The starting design is a nanobody (VHH) modelled against a co-chaperone DjlA N-terminal domain-containing protein from Acidaminococcus. All structures are predicted, and every outcome is computed from them rather than measured.

Target sequence: MYLRRLSQPAKEVFIDIAKYLCNADGIVDKREEKLLAAYGEELQMTISLDAPQKSLEALATNLNAATDRIQKRIVVFELMGLALVDGTYADEEKAFFKLLGEKLDLRPTFTERCEASIREYMAVQKEIDEVIFG

Starting design: QVQLQESGGGLVQAGGSLRLSCAASGSSFLIIEMGWYRQAPGKEREQVAGINSRGSTNYADSVKGRFTISRDNDTVYLQMNSLKPEDTAVYYCAARVYRASVFFFGPLYWGQGTQVTVSS

In silico complex, binder last:
């Protein structure tokens, strides 16, 4: 699990960005609550649902301050996995990752490689299900 | 761990209807897709219908226009209309959950199944 390589401050900023990505209307719904609970268990963190939403600019600034190059890549990779997991990756989410990558000084090819790798992994898991269950 | 419980199966005459439901329960989880599979005696299990967390659906050709999948949070439904004897099978609920430790895509979780029998 790559998220374990994050420092505690970087994990906190990661969760703030995950909230931002999942919460288009500013209202925490059941899906977002379940997602955040799953992250709390995996990261051994208490996650507040009441924290105010930060702007993308503020989140990127905090992430830059809290992370090194490898941690930046881990955060973007994991967030992109989250965005791809339900089979929708809309133009708004693509624009989000383009802007985030620019603010973190990541190469445009990095986000493209992340998307391709995540899609391949999802396809392999679906194939394994087909092999086992027909 | 996620547990799935199907209900709504039974015996029905050809041309009739049934509504299956499946409720997911367990500790902290996010379900990214749910679906219905069926297995007739002596045959392999086949996907009948699926629905993702955004409401996008898919169907096997053999049930298109007759079956409708829907979802309300962690409960999935299968409305089965114009039932045929060929629809006789055990129907299984399936779900895929988000796994932060695998980070996106785990294996399917399965219910115990519910029998649907369509008499001619």
């Amino acid at each position: 699990m790559y998220l374990r390589r994050l420092s505690q401050p970087a994990k906190e900023v990661f969760i703030d960005i995950a909230k931002y990505l999942c919460n288009a209307d500013g209202i925490v719904d059941k899906r977002e609550e379940k997602l955040l609970a799953a992250y709390g268990e995996e990261l051994q963190m208490t996650i507040s649902l009441d924290a105010p939403q930060k702007s993308l600019e503020a989140l990127a600034t905090n992430l830059n301050a809290a992370t090194d190059r490898i941690q930046k890549r881990i955060v973007v990779f994991e967030l992109m996995g989250l965005a791809l997991v339900d089979g929708t990756y809309a133009d708004e989410e693509k624009a989000f990752f383009k802007l985030l990558g620019e603010k973190l000084d990541l190469r445009p090819t990095f986000t493209e490689r992340c998307e391709a790798s995540i899609r391949e992994y999802m396809a392999v898991q679906k194939e394994i299900d087909e092999v086992i269950f027909g | 761990q996620v547990q799935l419980q199907e209900s709504g199966g039974g015996l029905v005459q050809a041309g009739g209807s049934l509504r299956l439901s499946c409720a997911a329960s367990g500790s902290s989880f996010l379900i990214i897709e749910m679906g219905w599979y069926r297995q007739a005696p002596g045959k392999e299990r086949e996907q009948v219908a699926g629905i993702n967390s955004r409401g996008s659906t898919n169907y096997a050709d053999s049930v298109k226009g007759r079956f409708t999948i829907s979802r309300d949070n962690d409960t999935v439904y299968l409305q089965m209309n114009s039932l045929k004897p060929e629809d006789t099978a055990v129907y299984y609920c399936a779900a895929r959950v988000y796994r932060a430790s695998v980070f996106f895509f785990g294996p399917l979780y399965w219910g115990q199944g519910t029998q649907v029998t369509v008499s001619s």

Residues are numbered sequentially along each chain, without an antibody scheme. The binder lies across a mostly helical surface. Its CDR1 meets target R31, L35, E41 and V85, while CDR2 reaches the loop residue D86. CDR3 sets Y98, F103, F104 and F105 against a largely hydrophobic patch that includes target L35, F77, V85 and M122. Each candidate is compared with the parent sequence, the best design up to that point.

## Candidate 1: Y98E+F105Y

Y98E+F105Y is predicted to be harmful. Binder Y98 had touched target L35, Y39, L82 and V85, hydrogen bonding to Y39, while F105 lay against V85, M122, Q125 and K126. The candidate cannot be placed reliably, so its contacts are unknown. A carboxylate would suit the nonpolar surroundings of Y98 poorly, but the two substitutions cannot be separated.

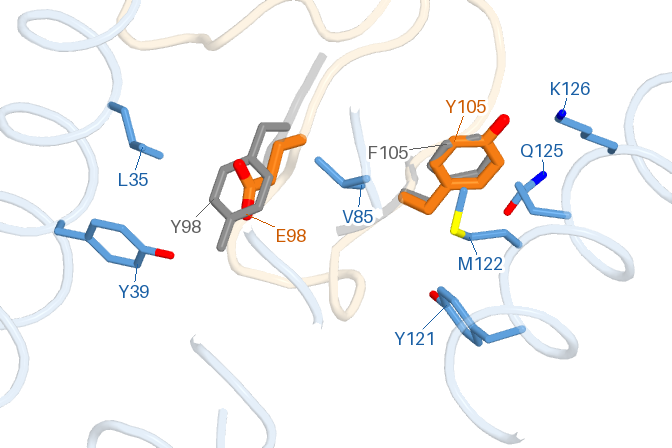
Y98E+F105Y near target L35, Y39, V85 and M122, with old side chains gray, new ones orange and target residues blue. Here and below, any dashes link polar atoms that lie close in one sampled model; only those that persist from model to model count as bonds in the text.

## Candidate 2: L30Y+I32L

The prediction for L30Y+I32L is that it is harmless, with no clear gain. Binder Y30 keeps leucine's contacts with target R31 and L35, reaches K34, and hydrogen bonds to R31 and D86. L32 still touches target V85. Binder R54, however, loses its salt bridge to target E93 and its packing against D86, perhaps offsetting the additions. The parent sequence stands.

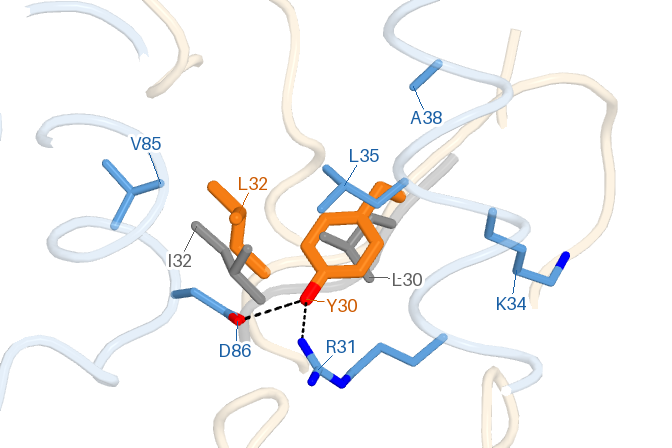
L30Y+I32L beside target R31, K34, L35, V85 and D86.

## Candidate 3: V102F

V102F is predicted to be helpful and is carried forward. The CDR3 valine only grazed target Y121, whereas F102 makes a backbone hydrogen bond to it. Binder R99 gains a salt bridge to target E41, and R54 loses its own to E93. Since backbone bonding needs no aromatic ring, the benefit may come from a repositioned loop.

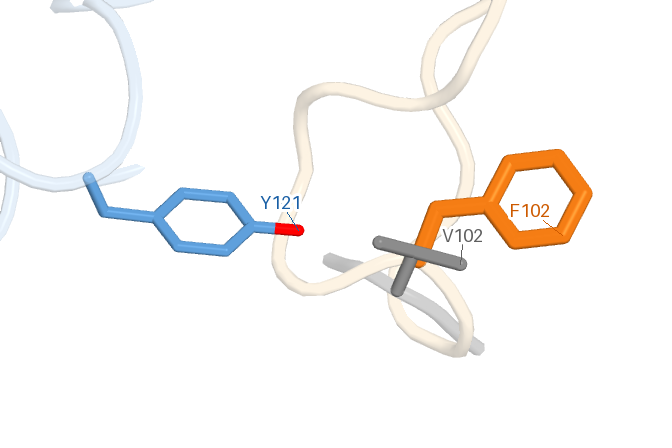
V102F beside target Y121.

## Candidate 4: S28G+L30I

In CDR1, S28G+L30I is expected to be helpful, and both substitutions enter the parent sequence. Binder G28 largely gives up serine's contact with target E41, while I30 adds K34 to its neighbours R31 and L35. Binder I31 and S53 gain hydrogen bonds to target R31 and D86, respectively, although R99 loses its salt bridge and Y98 its packing against Y39. CDR1 may sit better on the helix, but neither substitution can be credited alone.

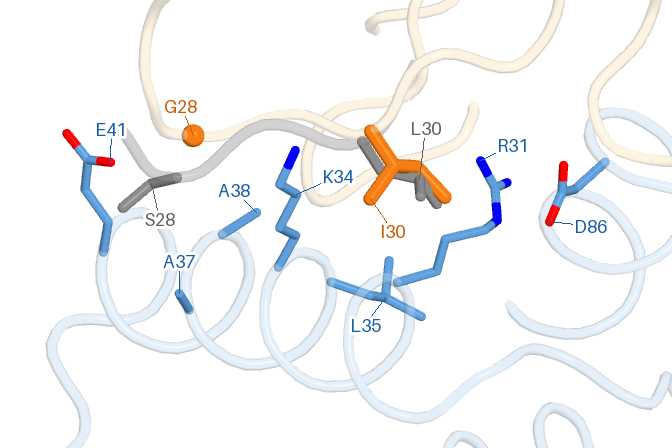
S28G+L30I along target R31, K34, L35 and E41.

## Candidate 5: I32T

The single substitution I32T is predicted to be very harmful. Threonine still touches target V85, but it is smaller and brings a hydroxyl to a nonpolar partner, which may explain the cost. Nearby, binder N52 replaces S53 in hydrogen bonding to the backbone of target D86, and R54 leaves G87.

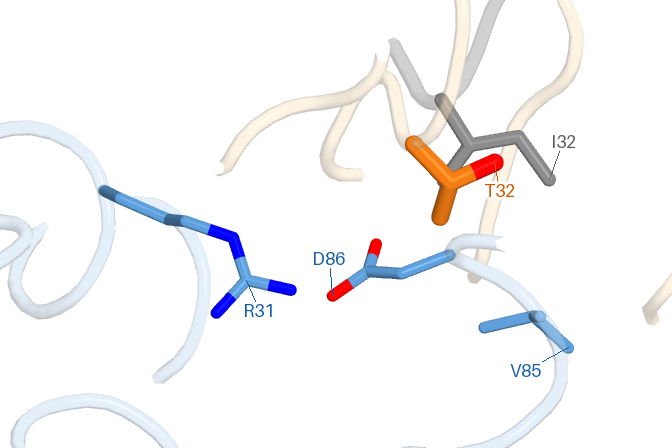
I32T near target R31, V85 and D86.

## Candidate 6: I32L+S101N

Together, I32L+S101N are predicted to be harmful. Binder L32 retains target V85 and adds D86. N101 moves to target E42, giving up serine's hydrogen bond to E78. Binder F102, which by now rests on target F77 and G81 and bonds to E78 through its backbone, loses these contacts. Because I32L was tolerated in candidate 2, S101N is the likelier cause, though the backgrounds differ.

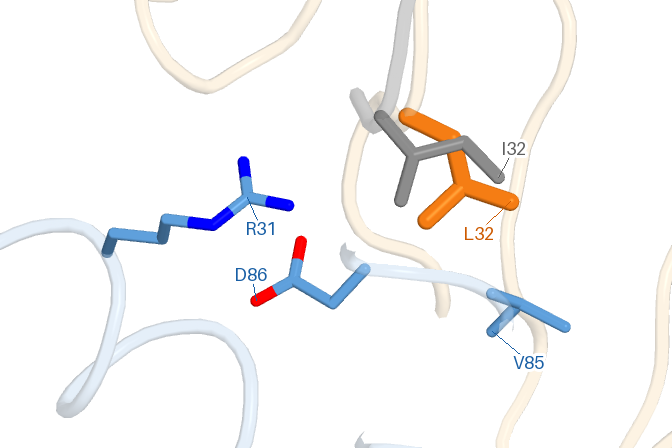
I32L near target R31, V85 and D86.

## Candidate 7: A100G

A100G, which removes one methyl group from CDR3, is predicted to be helpful and is retained. Alanine pressed against target A38, Y39 and E42, which glycine only brushes. Binder Y98 recovers its packing against target Y39, and F103 reaches E78. Less bulk or a freer backbone may let the neighbouring rings settle.

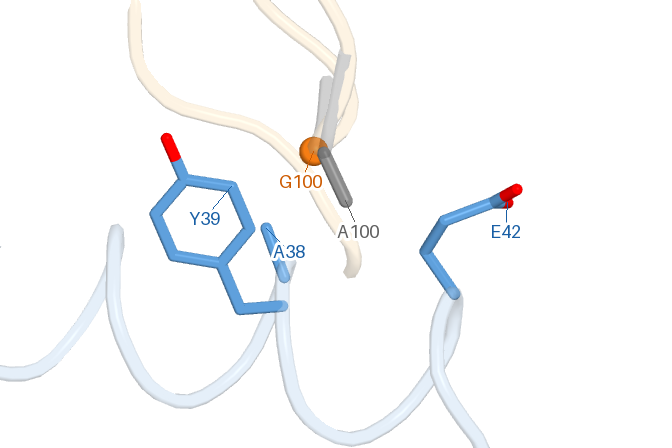
A100G facing target A38, Y39 and E42.

## Candidate 8: G106Q

A strongly harmful effect is predicted for G106Q. The glycine lay lightly against target Q125, glutamine finds no lasting partner, and binder F105 loses target V85. The loop may need a backbone conformation here that favors glycine.

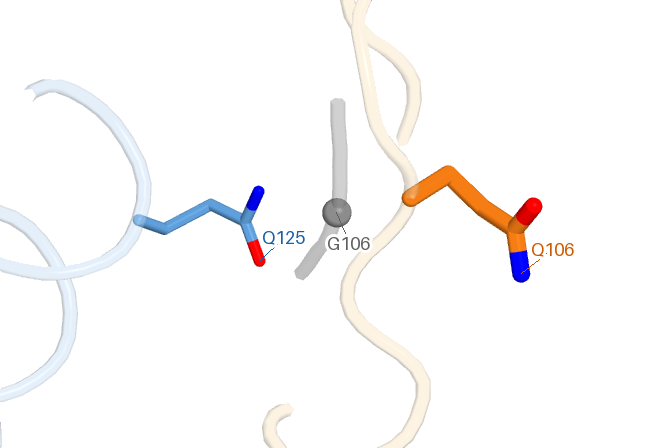
G106Q near target Q125.

## Candidate 9: F103G

F103G is also predicted to be very harmful. The binder's ring had contacted target Y2, F77, E78 and Y121, whereas glycine only skims M1 and Y121. Binder F102 loses target M122 as well, suggesting that F103 both covers aromatic surface and supports its neighbour.

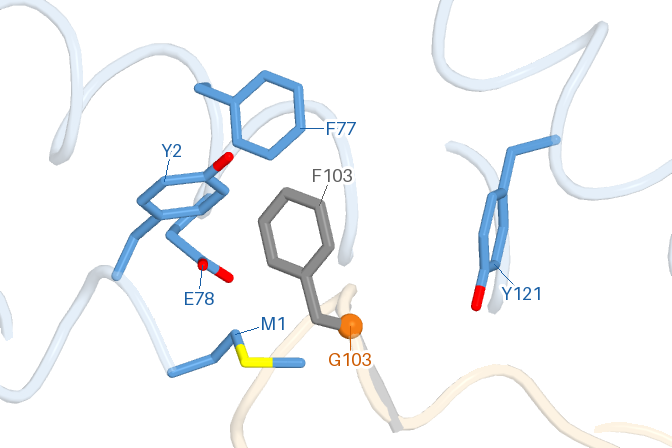
F103G among target Y2, F77, E78 and Y121.

## Candidate 10: Y98W+F102A

For Y98W+F102A, the expected effect is severely harmful. Binder W98 keeps tyrosine's packing partners and adds target A38, but lacks the hydrogen bond to Y39. A102 preserves the backbone bond to target E78 while abandoning F77, G81, V85, I118, Y121 and M122. Uncovering this hydrophobic patch is a plausible cause, though tryptophan may contribute.

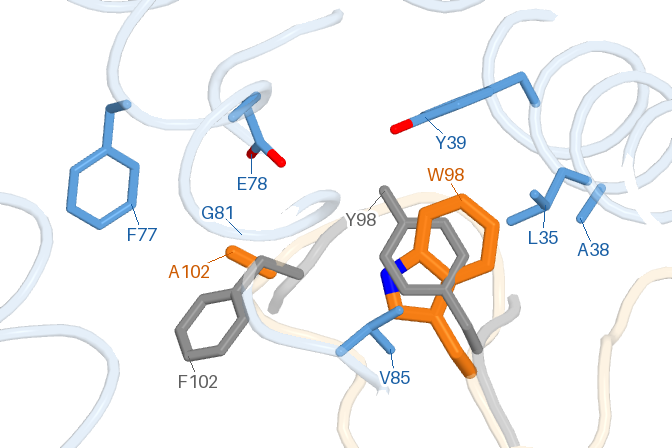
Y98W+F102A against target L35, Y39, F77, E78 and V85.

## Candidate 11: R96N

R96N is predicted to be harmful. Binder R96 formed a salt bridge with target D129, and the shorter, neutral asparagine holds no persistent contact. Binder F105 also slips from target Q125. The charge pair probably helps secure this edge of the interface.

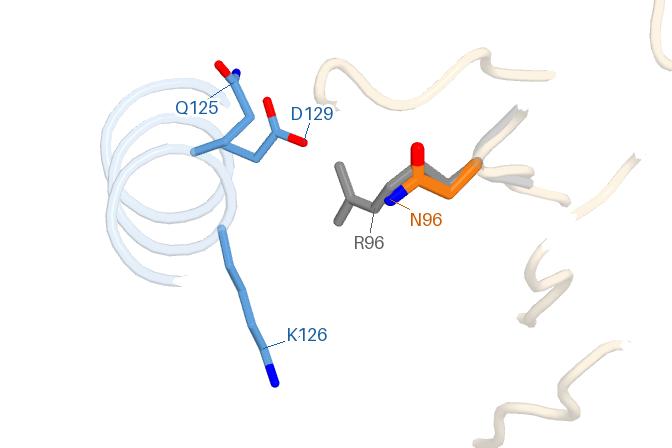
R96N near target Q125, K126 and D129.

## Candidate 12: G100M+L108R

The pair G100M+L108R is predicted to be highly harmful. Binder M100 presses on target M1, L3, Y39 and E42, and R108 replaces a marginal leucine contact with salt bridges to D129 and E130. Yet binder S101 loses its bond to target E78, and F102 leaves F77. Methionine may displace the loop, consistent with the benefit of A100G, although its effect is not isolated.

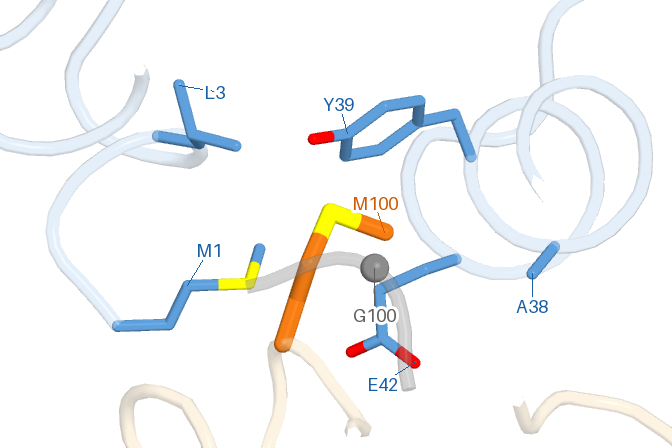
G100M facing target M1, L3, Y39 and E42.

## Candidate 13: G106D

The model finds G106D harmful. Like glycine, the binder's aspartate makes only glancing contact with target Q125, so the contacts do not explain the result. With G106Q, it suggests a preference for glycine in the loop itself.

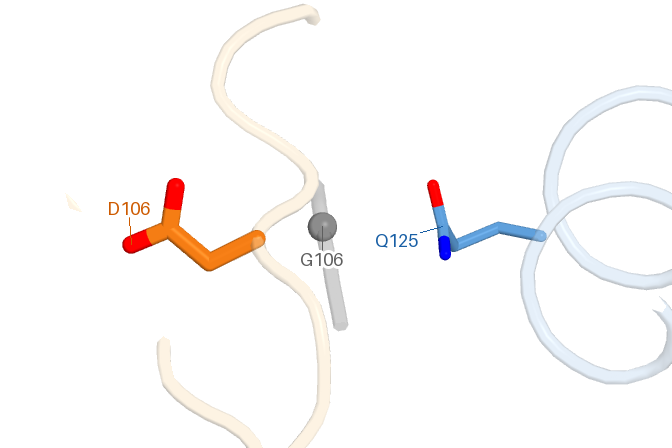
G106D near target Q125.

## Candidate 14: F29S+G106R

Combining F29S+G106R is predicted to be very harmful. Binder position 29 is peripheral before and after, and R106 only grazes target V85, Y121 and Q125. Binder I30 loses target R31, and F105 loses M122. The result fits the other substitutions of G106, but F29S could also disturb CDR1.

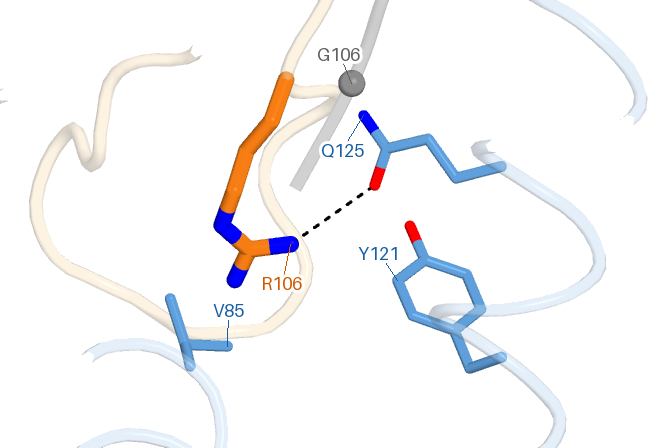
G106R near target V85, Y121 and Q125.

## Candidate 15: I32F+F104D

I32F+F104D is expected to be harmful. Binder F32 maintains the contact with target V85, while I30 loses R31. Binder F104 had rested against target E42, and aspartate puts a second negative charge there. Repulsion is plausible, as is crowding by the larger residue at position 32.

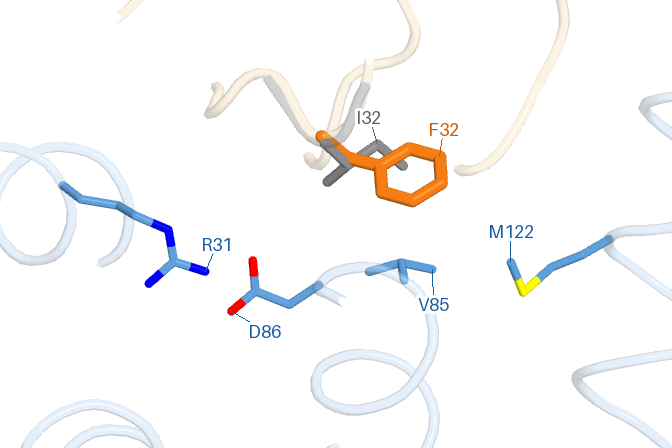
I32F near target R31, V85, D86 and M122.

## Candidate 16: G28K+F102R

With G28K+F102R, the prediction is strongly harmful. Binder K28 gains contact with target A37 and E41, but R102 leaves phenylalanine's hydrophobic site and only brushes M1 and E42. Binder S101 and F103 both lose target E78. A charged side chain probably suits that site poorly, though G28K may share the cost.

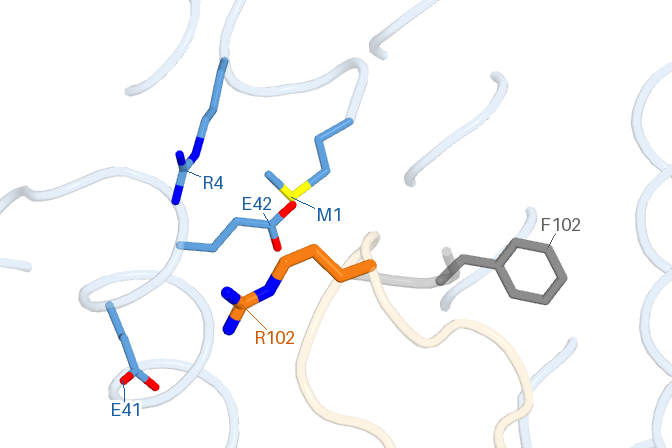
F102R near target M1, R4, E41 and E42, with the old binder overlaid on the new pose.

## Candidate 17: G28D

G28D is predicted to be harmless, without improving on the parent sequence. Where glycine barely reached the target, aspartate touches A37 and approaches the similarly charged E41. This position may be exposed enough for water to soften the repulsion.

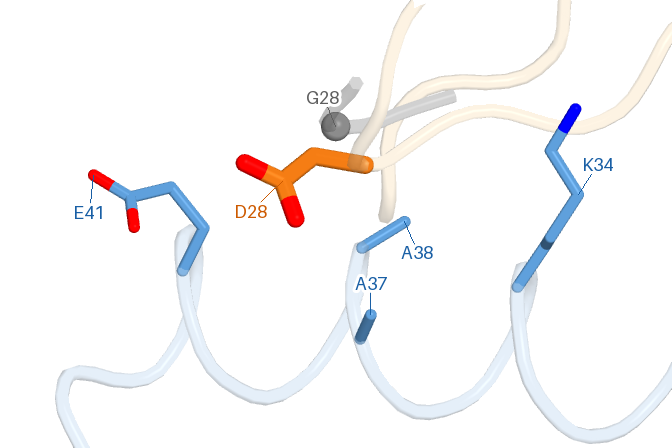
G28D near target K34, A37, A38 and E41.

## What the target favors

The best design overall is candidate 7, which carries S28G+L30I+A100G+V102F. Its modelled interface is confident, and it is predicted to be far better than the starting design.

Final design: QVQLQESGGGLVQAGGSLRLSCAASGSGFIIIEMGWYRQAPGKEREQVAGINSRGSTNYADSVKGRFTISRDNDTVYLQMNSLKPEDTAVYYCAARVYRGSFFFFGPLYWGQGTQVTVSS

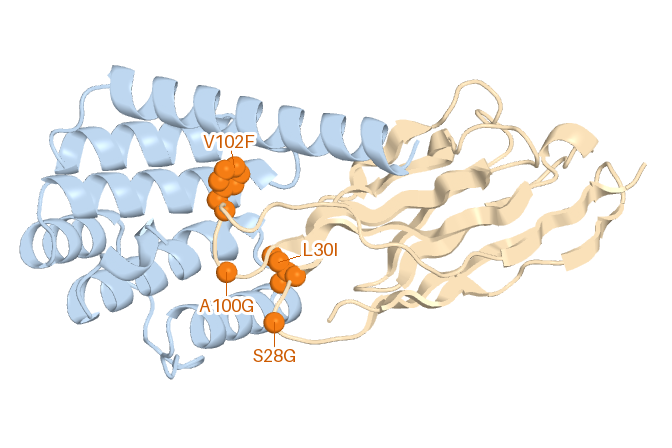
The final complex, with the target pale blue, the binder pale orange and side chains that differ from the start as orange spheres.

The predictions favor an interface carried by aromatic CDR3 residues. Binder F102 covers the patch around target F77, G81, I118 and M122, with F103 beside it on Y2 and Y121. Binder Y98 meets target L35, Y39 and L82, and F105 meets V85 and M122, although substitutions at these two positions were only tried in pairs. Glycine is preferred at binder positions 100 and 106, probably for space or loop shape. In CDR1, isoleucine at positions 30 and 32 suits target L35 and V85, while position 28 tolerates aspartate.

Around this core, the predictions favor keeping binder R96 paired with target D129 and, less certainly, S101 with E78. Binder S53 and R54 engage target D86, but were never varied. The changes to avoid are removing the rings at binder positions 102 and 103, placing polar or charged side chains on the hydrophobic patches, and enlarging the CDR3 glycines, even when new contacts appear elsewhere.